Sequence changes in an antibody Fv designed against an LprI-like protein

The target was a lysozyme inhibitor LprI-like N-terminal domain-containing protein from Chromobacteriaceae.

Target sequence: MMEKIWMAAAAACLSLAAVPAQSAGFNCAYAKLKVEKMICADAELSALDSELAKRFAAIQDETKGIDGDTGKRLDPYGKEQVRWLKEVRNKCEDALCVRDAYKKRLKYFGKLEKDLGL

Starting Fv, numbered sequentially along each chain: VH: EVQLVESGGGLVQPGGSLRLSCAASGFFLRNHLMNWVRQAPGKGLEWVGQIWSKRRSYTTHYAESVKGRFTISRDDSKNSLYLQMNSLKTEDTAVYYCARIQWSDDGNFYWGQGTTVTVSS VL: DIVMTQTPLSLSVTPGQPASISCKSSQSLVDSDGDTEFNWVLQKPGQSPQRLIYEDSNQLSGVPDRFSGSGSGTDFTLKISRVEAEDVGVYYCMQMYEGITFGQGTKLEIK

In silico complex, binder last:
């Protein structure tokens, strides 16, 4: 009885020491920017980042390539994504800004996926 | 930069056939839905039809005015779009444009300069 | 096919005065994601058509603020608050819900 109570309390303490939101589309152990730390600390933001990363990967895989005539490597949506990270997401100073940036970007991806027939 | 260049226009008699070409550069045609749009002299814009990418099985759709007479095709390896026009009528006289028209928010529609088709006896 | 009915077909406007163009679709243009598949397009004399408004009310970058759009899924309006000489051309409403259909066009002229 008392040993089971101690184990339940220890298990409850371990359960209450909730695992931080570690399901972002990047490794949270390497988060350096304030915005990356906000994403990793917030379950909603981590879920949005994971969804965005998954959809971006599919868009990039569909659209990158080498021009058979010129040999030139083209990755237009990879370049666009880096620009969005630097100029939009990483300039956010609070979680509401980050959430709104991700929701707008995901809406844009929906239209882009439609353009691409995905 | 994105460019679209139409060619193959000319004078043809009613009942005749003509094939238009559109050469694309600055993007991979294989990823995009493509459209043909026409404009008769002194008239408004009229959509002719579209062809989806290989991802959507090259599915085509046509305006009722051309259905059964016109066929859109593409050759992604040549970055080229085509319009085969059969059983031409005088009302098919127009400037024909190929266009990349898209839903995404950047809003850029890309048009060629057009090629003129005249159907006259 | 979706029919786009545009009114008026012609406008003659004194510079500085407002203008309004209406477009009605034969069916709702709102897709399953809640996006309205509608555009306003301007063709200036001797030029390729250019997109002005997407999803009924959103201006493209570089479009003057005097252009505004509104809509309700089947009824759409383009307003120009103060017409300028550079606004001359033919305005088309355009659906992208199923295929593409243009309205008949509204020719805007300066009086």
């Amino acid at each position: 009885m008392m040993e089971k109570i101690w184990m339940a309390a220890a298990a409850a303490c371990l359960s209450l020491a909730a695992v931080p939101a570690q399901s972002a589309g990047f490794n949270c152990a390497y988060a350096k920017l304030k915005v990356e730390k906000m994403i990793c600390a917030d379950a909603e933001l981590s879920a949005l980042d994971s969804e965005l990363a998954k959809r971006f990967a599919a868009i990039q895989d569909e659209t990158k390539g080498i021009d058979g005539d010129t040999g030139k490597r083209l990755d237009p949506y990879g370049k666009e994504q880096v620009r969005w990270l630097k100029e939009v997401r990483n300039k956010c100073e609070d979680a509401l800004c980050v959430r709104d940036a991700y929701k707008k970007r995901l809406k844009y991806f929906g239209k882009l996926e439609k353009d691409l027939g995905l | 930069e994105v460019q679209l260049v139409e060619s193959g226009g000319g004078l043809v008699q009613p009942g005749g056939s003509l094939r238009l070409s559109c050469a694309a550069s600055g993007f991979f045609l294989r990823n995009h839905l493509m459209n043909w749009v026409r404009q008769a002299p002194g008239k408004g814009l009229e959509w002719v039809g579209q062809i989806w990418s290989k991802r959507r099985s090259y599915t085509t759709h046509y305006a009722e005015s051309v259905k059964g007479r016109f066929t859109i095709s593409r050759d992604d390896s040549k970055n080229s779009l085509y319009l085969q026009m059969n059983s031409l009528k005088t009302e098919d006289t127009a400037v024909y444009y190929c266009a990349r028209i898209q839903w995404s928010d950047d809003g850029n529609f890309y048009w060629g300069q057009g090629t003129t088709v005249t159907v006259s006896s | 096919d979706i029919v786009m009915t545009q009114t008026p077909l012609s406008l003659s406007v004194t510079p500085g005065q407002p203008a309004s163009i209406s477009c009605k679709s034969s069916q709702s243009l709102v897709d399953s994601d809640g996006d309205t598949e509608f555009n306003w397009v301007l063709q200036k004399p001797g030029q390729s058509p250019q997109r002005l408004i997407y999803e009924d009310s959103n201006q493209l970058s570089g479009v003057p603020d005097r252009f505004s759009g509104s809509g309700s899924g089947t009824d759409f309006t383009l307003k120009i608050s103060r017409v300028e000489a550079e606004d001359v051309g033919v305005y088309y409403c355009m659906q992208m819900y199923e295929g593409i259909t243009f309205g008949q066009g509204t020719k805007l002229e300066i009086k």

Every structure and binding outcome described here was predicted by computation rather than measured.

Design 1. Threonine was introduced in place of VH Gln102, which lay against target Asp115. Under this change, predicted affinity went up, and the design became the current lead. Threonine kept the same contact, so the contacts did not explain the gain; its shorter, branched side chain may have steadied CDR-H3.

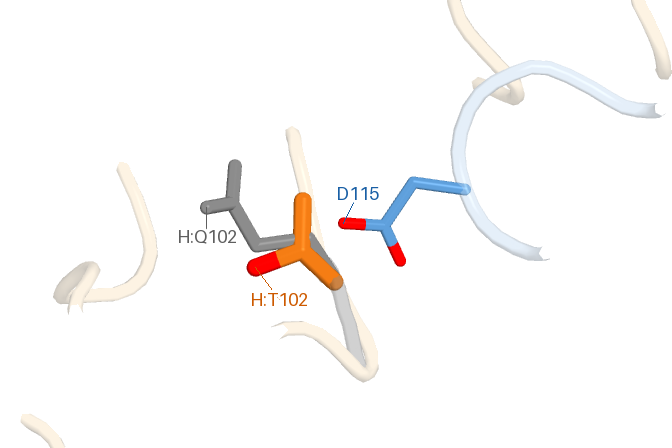
Threonine (new side chain, orange) in place of VH Gln102 (old side chain, gray), with target Asp115 (blue). Dashes in these pictures mark polar contacts in a single prediction; the text goes by what most predictions agree on, which may be fewer bonds.

Design 2. Tyrosine was placed in the position of VH Phe28, with glutamate in place of VH Trp103. Phe28 had covered target Gly65, Ile66, Asp67 and Leu74, while Trp103 had contacted target Lys114 and made a backbone hydrogen bond to Asp115. The computed binding outlook was strongly negative, and the lead was retained. Neither new residue could be positioned reliably. Losing the broad tryptophan ring and adding an acid near Asp115 may have hurt, but the changes were not separated.

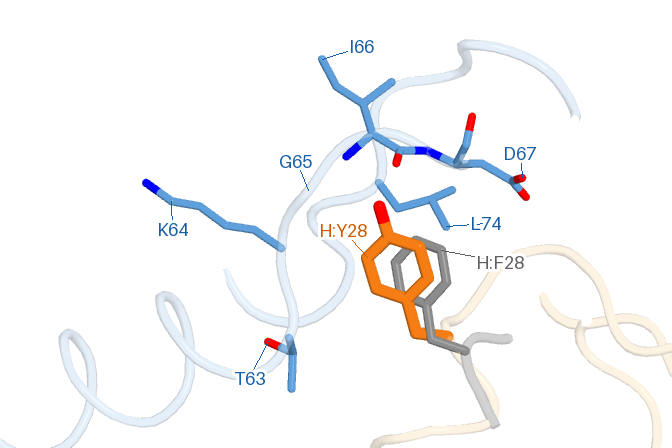
Tyrosine in place of VH Phe28, with target Thr63 to Asp67 and Leu74.

Design 3. Leucine was tried in place of VH Phe28, whose ring rested on the target strand residues Gly65, Ile66, Asp67 and Leu74. Relative to the current lead, modelled affinity decreased, and the change was dropped. Leucine reached only Gly65 and Leu74, and VH Trp52 lost contact with target Gly117. In this background, the smaller side chain apparently supported the interface less well.

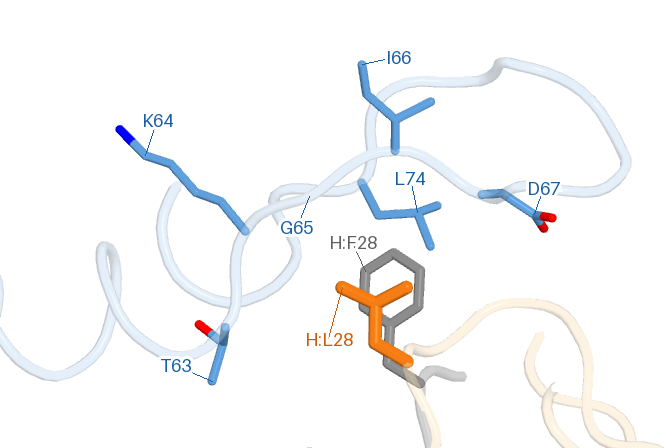
Leucine in place of VH Phe28, with target Thr63 to Asp67 and Leu74.

Design 4. This design carried tryptophan in place of VH Asn31 and tyrosine in place of VH Trp103. Asn31 had hydrogen-bonded to the target Glu62 backbone and touched Thr63; Trp103 had engaged target Lys114 and Asp115. For this variant, predicted affinity declined sharply, and the lead stood. The placement of both new residues was uncertain. Tryptophan may have been too bulky for the polar site at position 31, although either change could have been responsible.

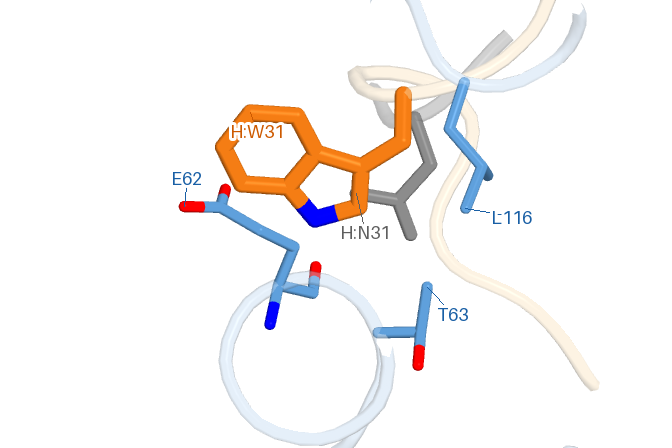
Tryptophan in place of VH Asn31, with target Glu62, Thr63 and Leu116.

Design 5. Serine in place of VH Asn31 was combined with asparagine in place of VH Arg55. Asn31 had contacted target Glu62 and Thr63, and Arg55 had formed a salt bridge with Glu62 while touching target Gly117 and Leu118. Under these changes, expected affinity rose, giving a new lead. Ser31 hydrogen-bonded to both the backbone and side chain of Glu62. Asn55 bonded to Glu62 and the target Leu116 backbone and still touched Gly117. VH Phe28 gained contact with target Lys64, while VL Asp31 lost its salt bridge to target Lys114. Together, the short polar residues probably supplied hydrogen bonds that outweighed the lost charge pairs.

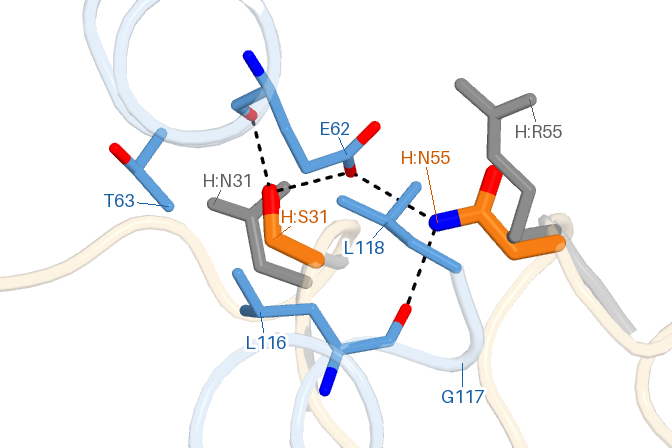
Serine in place of VH Asn31 and asparagine in place of VH Arg55, with target Glu62, Thr63 and Leu116 to Leu118.

Design 6. Lysine was introduced in place of VH Arg56, which rested against target Gly117. The predicted binding outlook was neutral, and arginine was kept. Lysine made the same contact, suggesting that either long, basic side chain served.

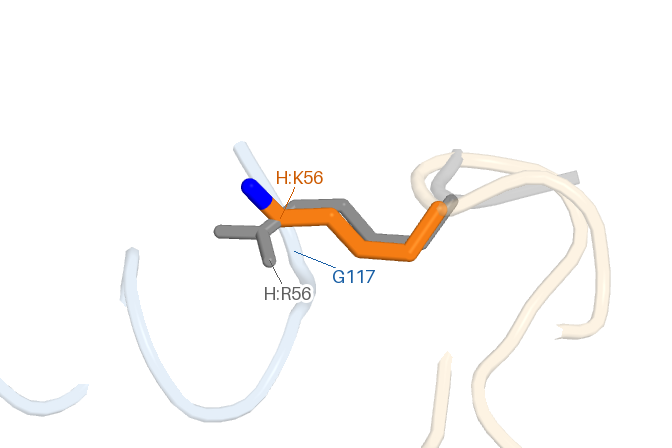
Lysine in place of VH Arg56, with target Gly117.

Design 7. This design had serine in place of VH Phe28, which covered target Lys64 to Asp67 and Leu74, and aspartate in place of VH Thr102, which touched target Asp115. Against the current lead, computed affinity decreased greatly, and both changes were discarded. Ser28 made no lasting contact, Asp102 brought a negative charge close to Asp115, and VH Arg30 lost its hydrogen bond to the target Lys64 backbone. Lost packing and charge repulsion plausibly both contributed.

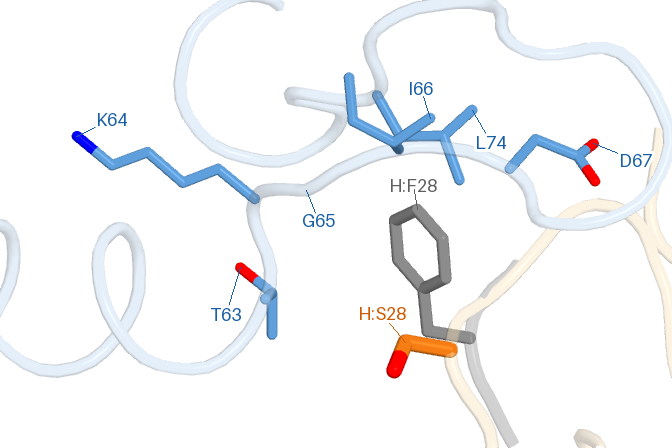
Serine in place of VH Phe28, with target Thr63 to Asp67 and Leu74.

Design 8. Methionine was tried in place of VH Arg30, which hydrogen-bonded to the target Lys64 backbone. For this variant, modelled affinity declined, and the lead was unchanged. Methionine only grazed target Glu62. Its side chain cannot donate a hydrogen bond, which likely accounted for the loss.

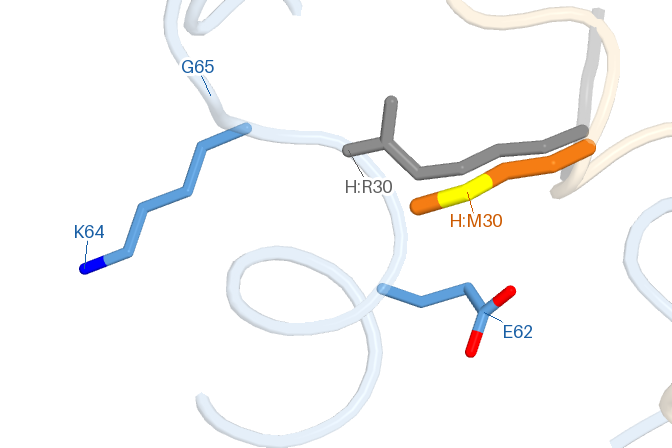
Methionine in place of VH Arg30, with target Glu62, Lys64 and Gly65.

Design 9. Alanine in place of VH Arg56 was paired with glutamine in place of VH Asp106. Arg56 had touched target Gly117; Asp106 had packed against and hydrogen-bonded to target Tyr108, near the like-charged target Glu80. Under these changes, predicted affinity went down steeply, and neither was kept. Ala56 scarcely reached Gly117, and Gln106 touched Tyr108 without the hydrogen bond. These losses apparently exceeded any relief from charge repulsion.

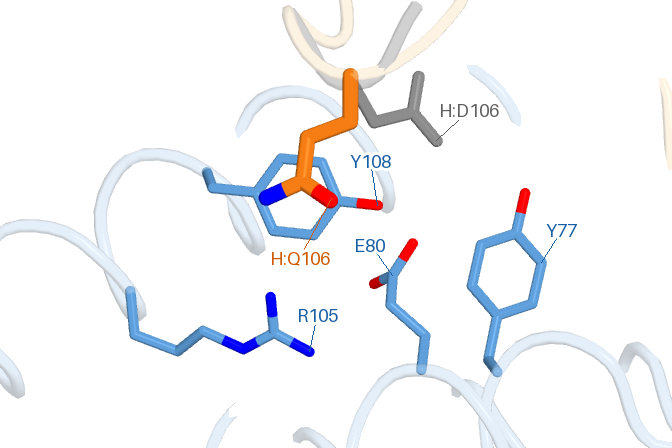
Glutamine in place of VH Asp106, with target Tyr77, Glu80, Arg105 and Tyr108.

Design 10. This design carried isoleucine in place of VH Gly26, which grazed target Leu74, and phenylalanine in place of VH Asp106, the hydrogen-bond partner of target Tyr108. The modelled binding outlook was strongly negative, and the lead stood. Ile26 remained marginal, while Phe106 met Tyr108 without bonding to it. VH Ser53 gained a hydrogen bond to the target Leu116 backbone. Losing Asp106 may again have been costly, but replacing a flexible glycine could also have strained CDR-H1.

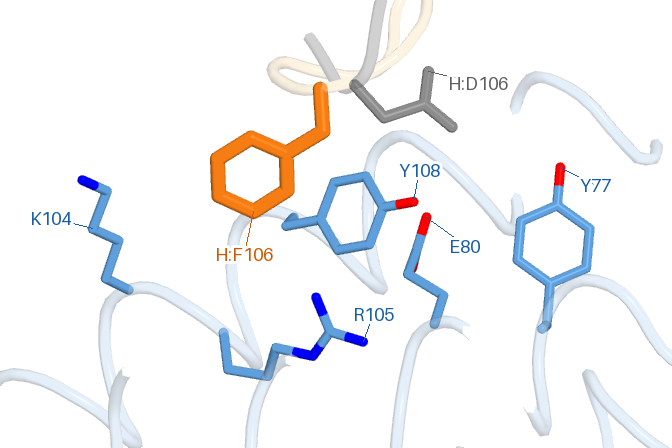
Phenylalanine in place of VH Asp106, with target Tyr77, Glu80, Lys104, Arg105 and Tyr108.

Design 11. Serine was introduced in place of VL Asp35, which formed a salt bridge with target Lys107. Compared with the current lead, expected affinity was maintained, and the change was not adopted. Ser35 hydrogen-bonded to target Lys111, VH Asp106 gained a hydrogen bond to target Tyr77, and VL Asp31 again paired with target Lys114. These gains seemingly balanced the lost salt bridge.

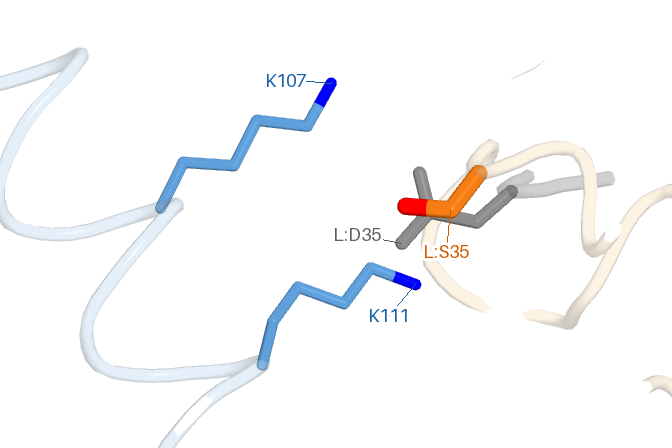
Serine in place of VL Asp35, with target Lys107 and Lys111.

Design 12. Phenylalanine in place of VH His32 was combined with asparagine in place of VH Ser53. Both old residues had only brushed target Leu116, and His32 also grazed target Tyr77. For this variant, predicted affinity improved, and it became the lead. Phe32 packed against Leu116, and Asn53 hydrogen-bonded to that residue's backbone. VL Asp31 regained its salt bridge to target Lys114, while VH Ser31 lost its bond to the target Glu62 side chain. The pair probably helped by giving Leu116 both a nonpolar neighbour and a polar partner.

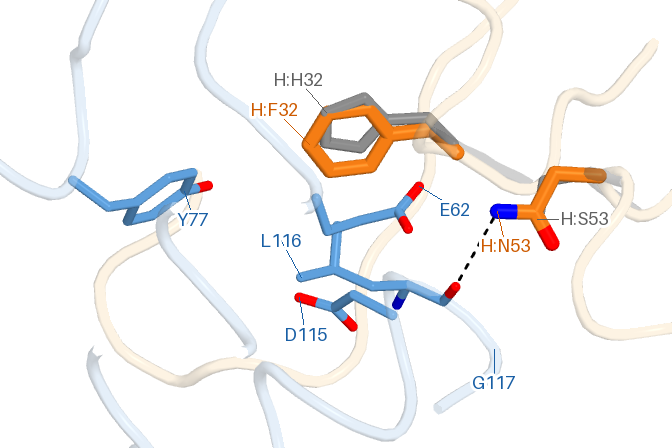
Phenylalanine in place of VH His32 and asparagine in place of VH Ser53, with target Glu62, Tyr77 and Asp115 to Gly117.

Design 13. This design had glutamine in place of VH Phe28, which covered target Lys64 to Asp67 and Leu74, and tyrosine in place of VL Glu55, which formed a salt bridge with target Lys111. Under these changes, computed affinity went down, and the lead was retained. Gln28 only skimmed the surface and Tyr55 found no consistent partner, although VH Ser31 recovered its hydrogen bond to target Glu62. Weaker packing, the missing salt bridge or both could have caused the decline.

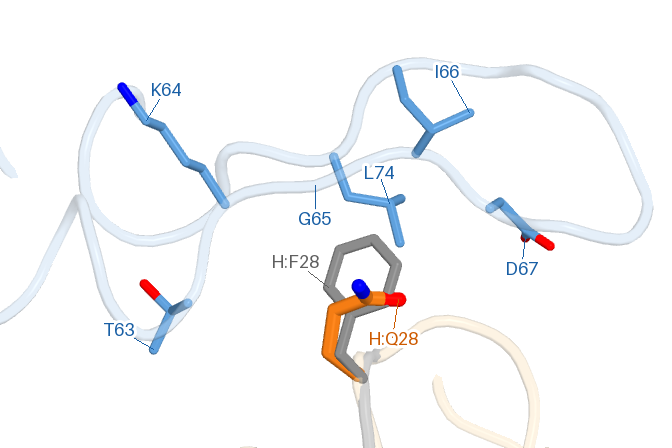
Glutamine in place of VH Phe28, with target Thr63 to Asp67 and Leu74.

Design 14. Leucine was tried again in place of VH Phe28, which in the current lead contacted target Lys64 to Asp67 and Leu74. The predicted binding outlook was neutral, and phenylalanine was kept. As in design 3, leucine reached only target Gly65 and Leu74. This time, however, VH Trp52 held its contact and VH Arg30 gained a hydrogen bond to the target Glu62 backbone, so the surrounding interface may have compensated.

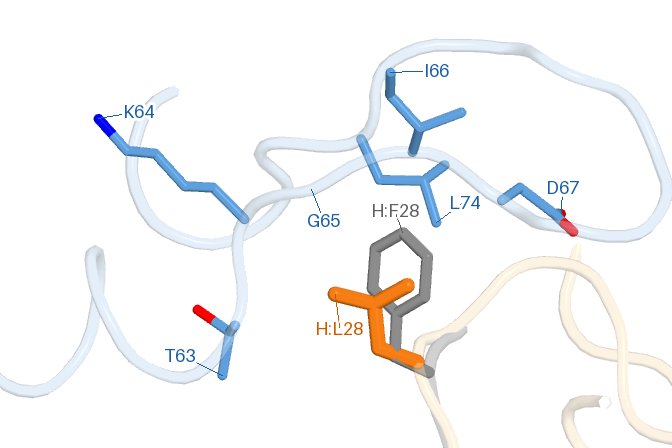
Leucine in place of VH Phe28, with target Thr63 to Asp67 and Leu74.

Design 12 was the best overall, carrying Ser31, Phe32, Asn53, Asn55 and Thr102 in VH and an unchanged VL. It was predicted to bind far better than the starting Fv, with a confidently modelled interface.

Final Fv: VH: EVQLVESGGGLVQPGGSLRLSCAASGFFLRSFLMNWVRQAPGKGLEWVGQIWNKNRSYTTHYAESVKGRFTISRDDSKNSLYLQMNSLKTEDTAVYYCARITWSDDGNFYWGQGTTVTVSS VL: DIVMTQTPLSLSVTPGQPASISCKSSQSLVDSDGDTEFNWVLQKPGQSPQRLIYEDSNQLSGVPDRFSGSGSGTDFTLKISRVEAEDVGVYYCMQMYEGITFGQGTKLEIK

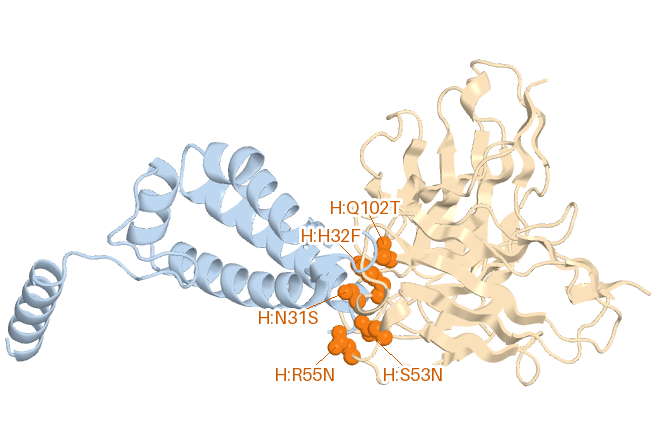
The final complex, with the target pale blue, the Fv pale orange and side chains that differ from the start as orange spheres.

The predictions favored a sizeable nonpolar residue at VH 28, over target Lys64 to Asp67 and Leu74. Phenylalanine was the most dependable, with leucine matching it only in the later background. Around target Glu62, Leu116 and Gly117, they favored short hydrogen-bonding residues at VH 31, 53 and 55 and phenylalanine at VH 32, all introduced in pairs, alongside VH Trp52 and arginine or lysine at VH 56. VH Arg30 held the target Lys64 backbone.

On the target helix, VH Thr102, Trp103, Ser104 and Asp106 engaged Tyr108, Lys111, Lys114 and Asp115. The acidic VL Asp31 and Glu37 paired with target Lys114, and VL Glu55 with target Lys111.

The predictions disfavored methionine at VH 30. On evidence from paired changes only, they also argued against polar residues at VH 28, added bulk at VH 26 or 31, acids near target Asp115, alanine at VH 56, and replacing VH Trp103, VH Asp106 or VL Glu55.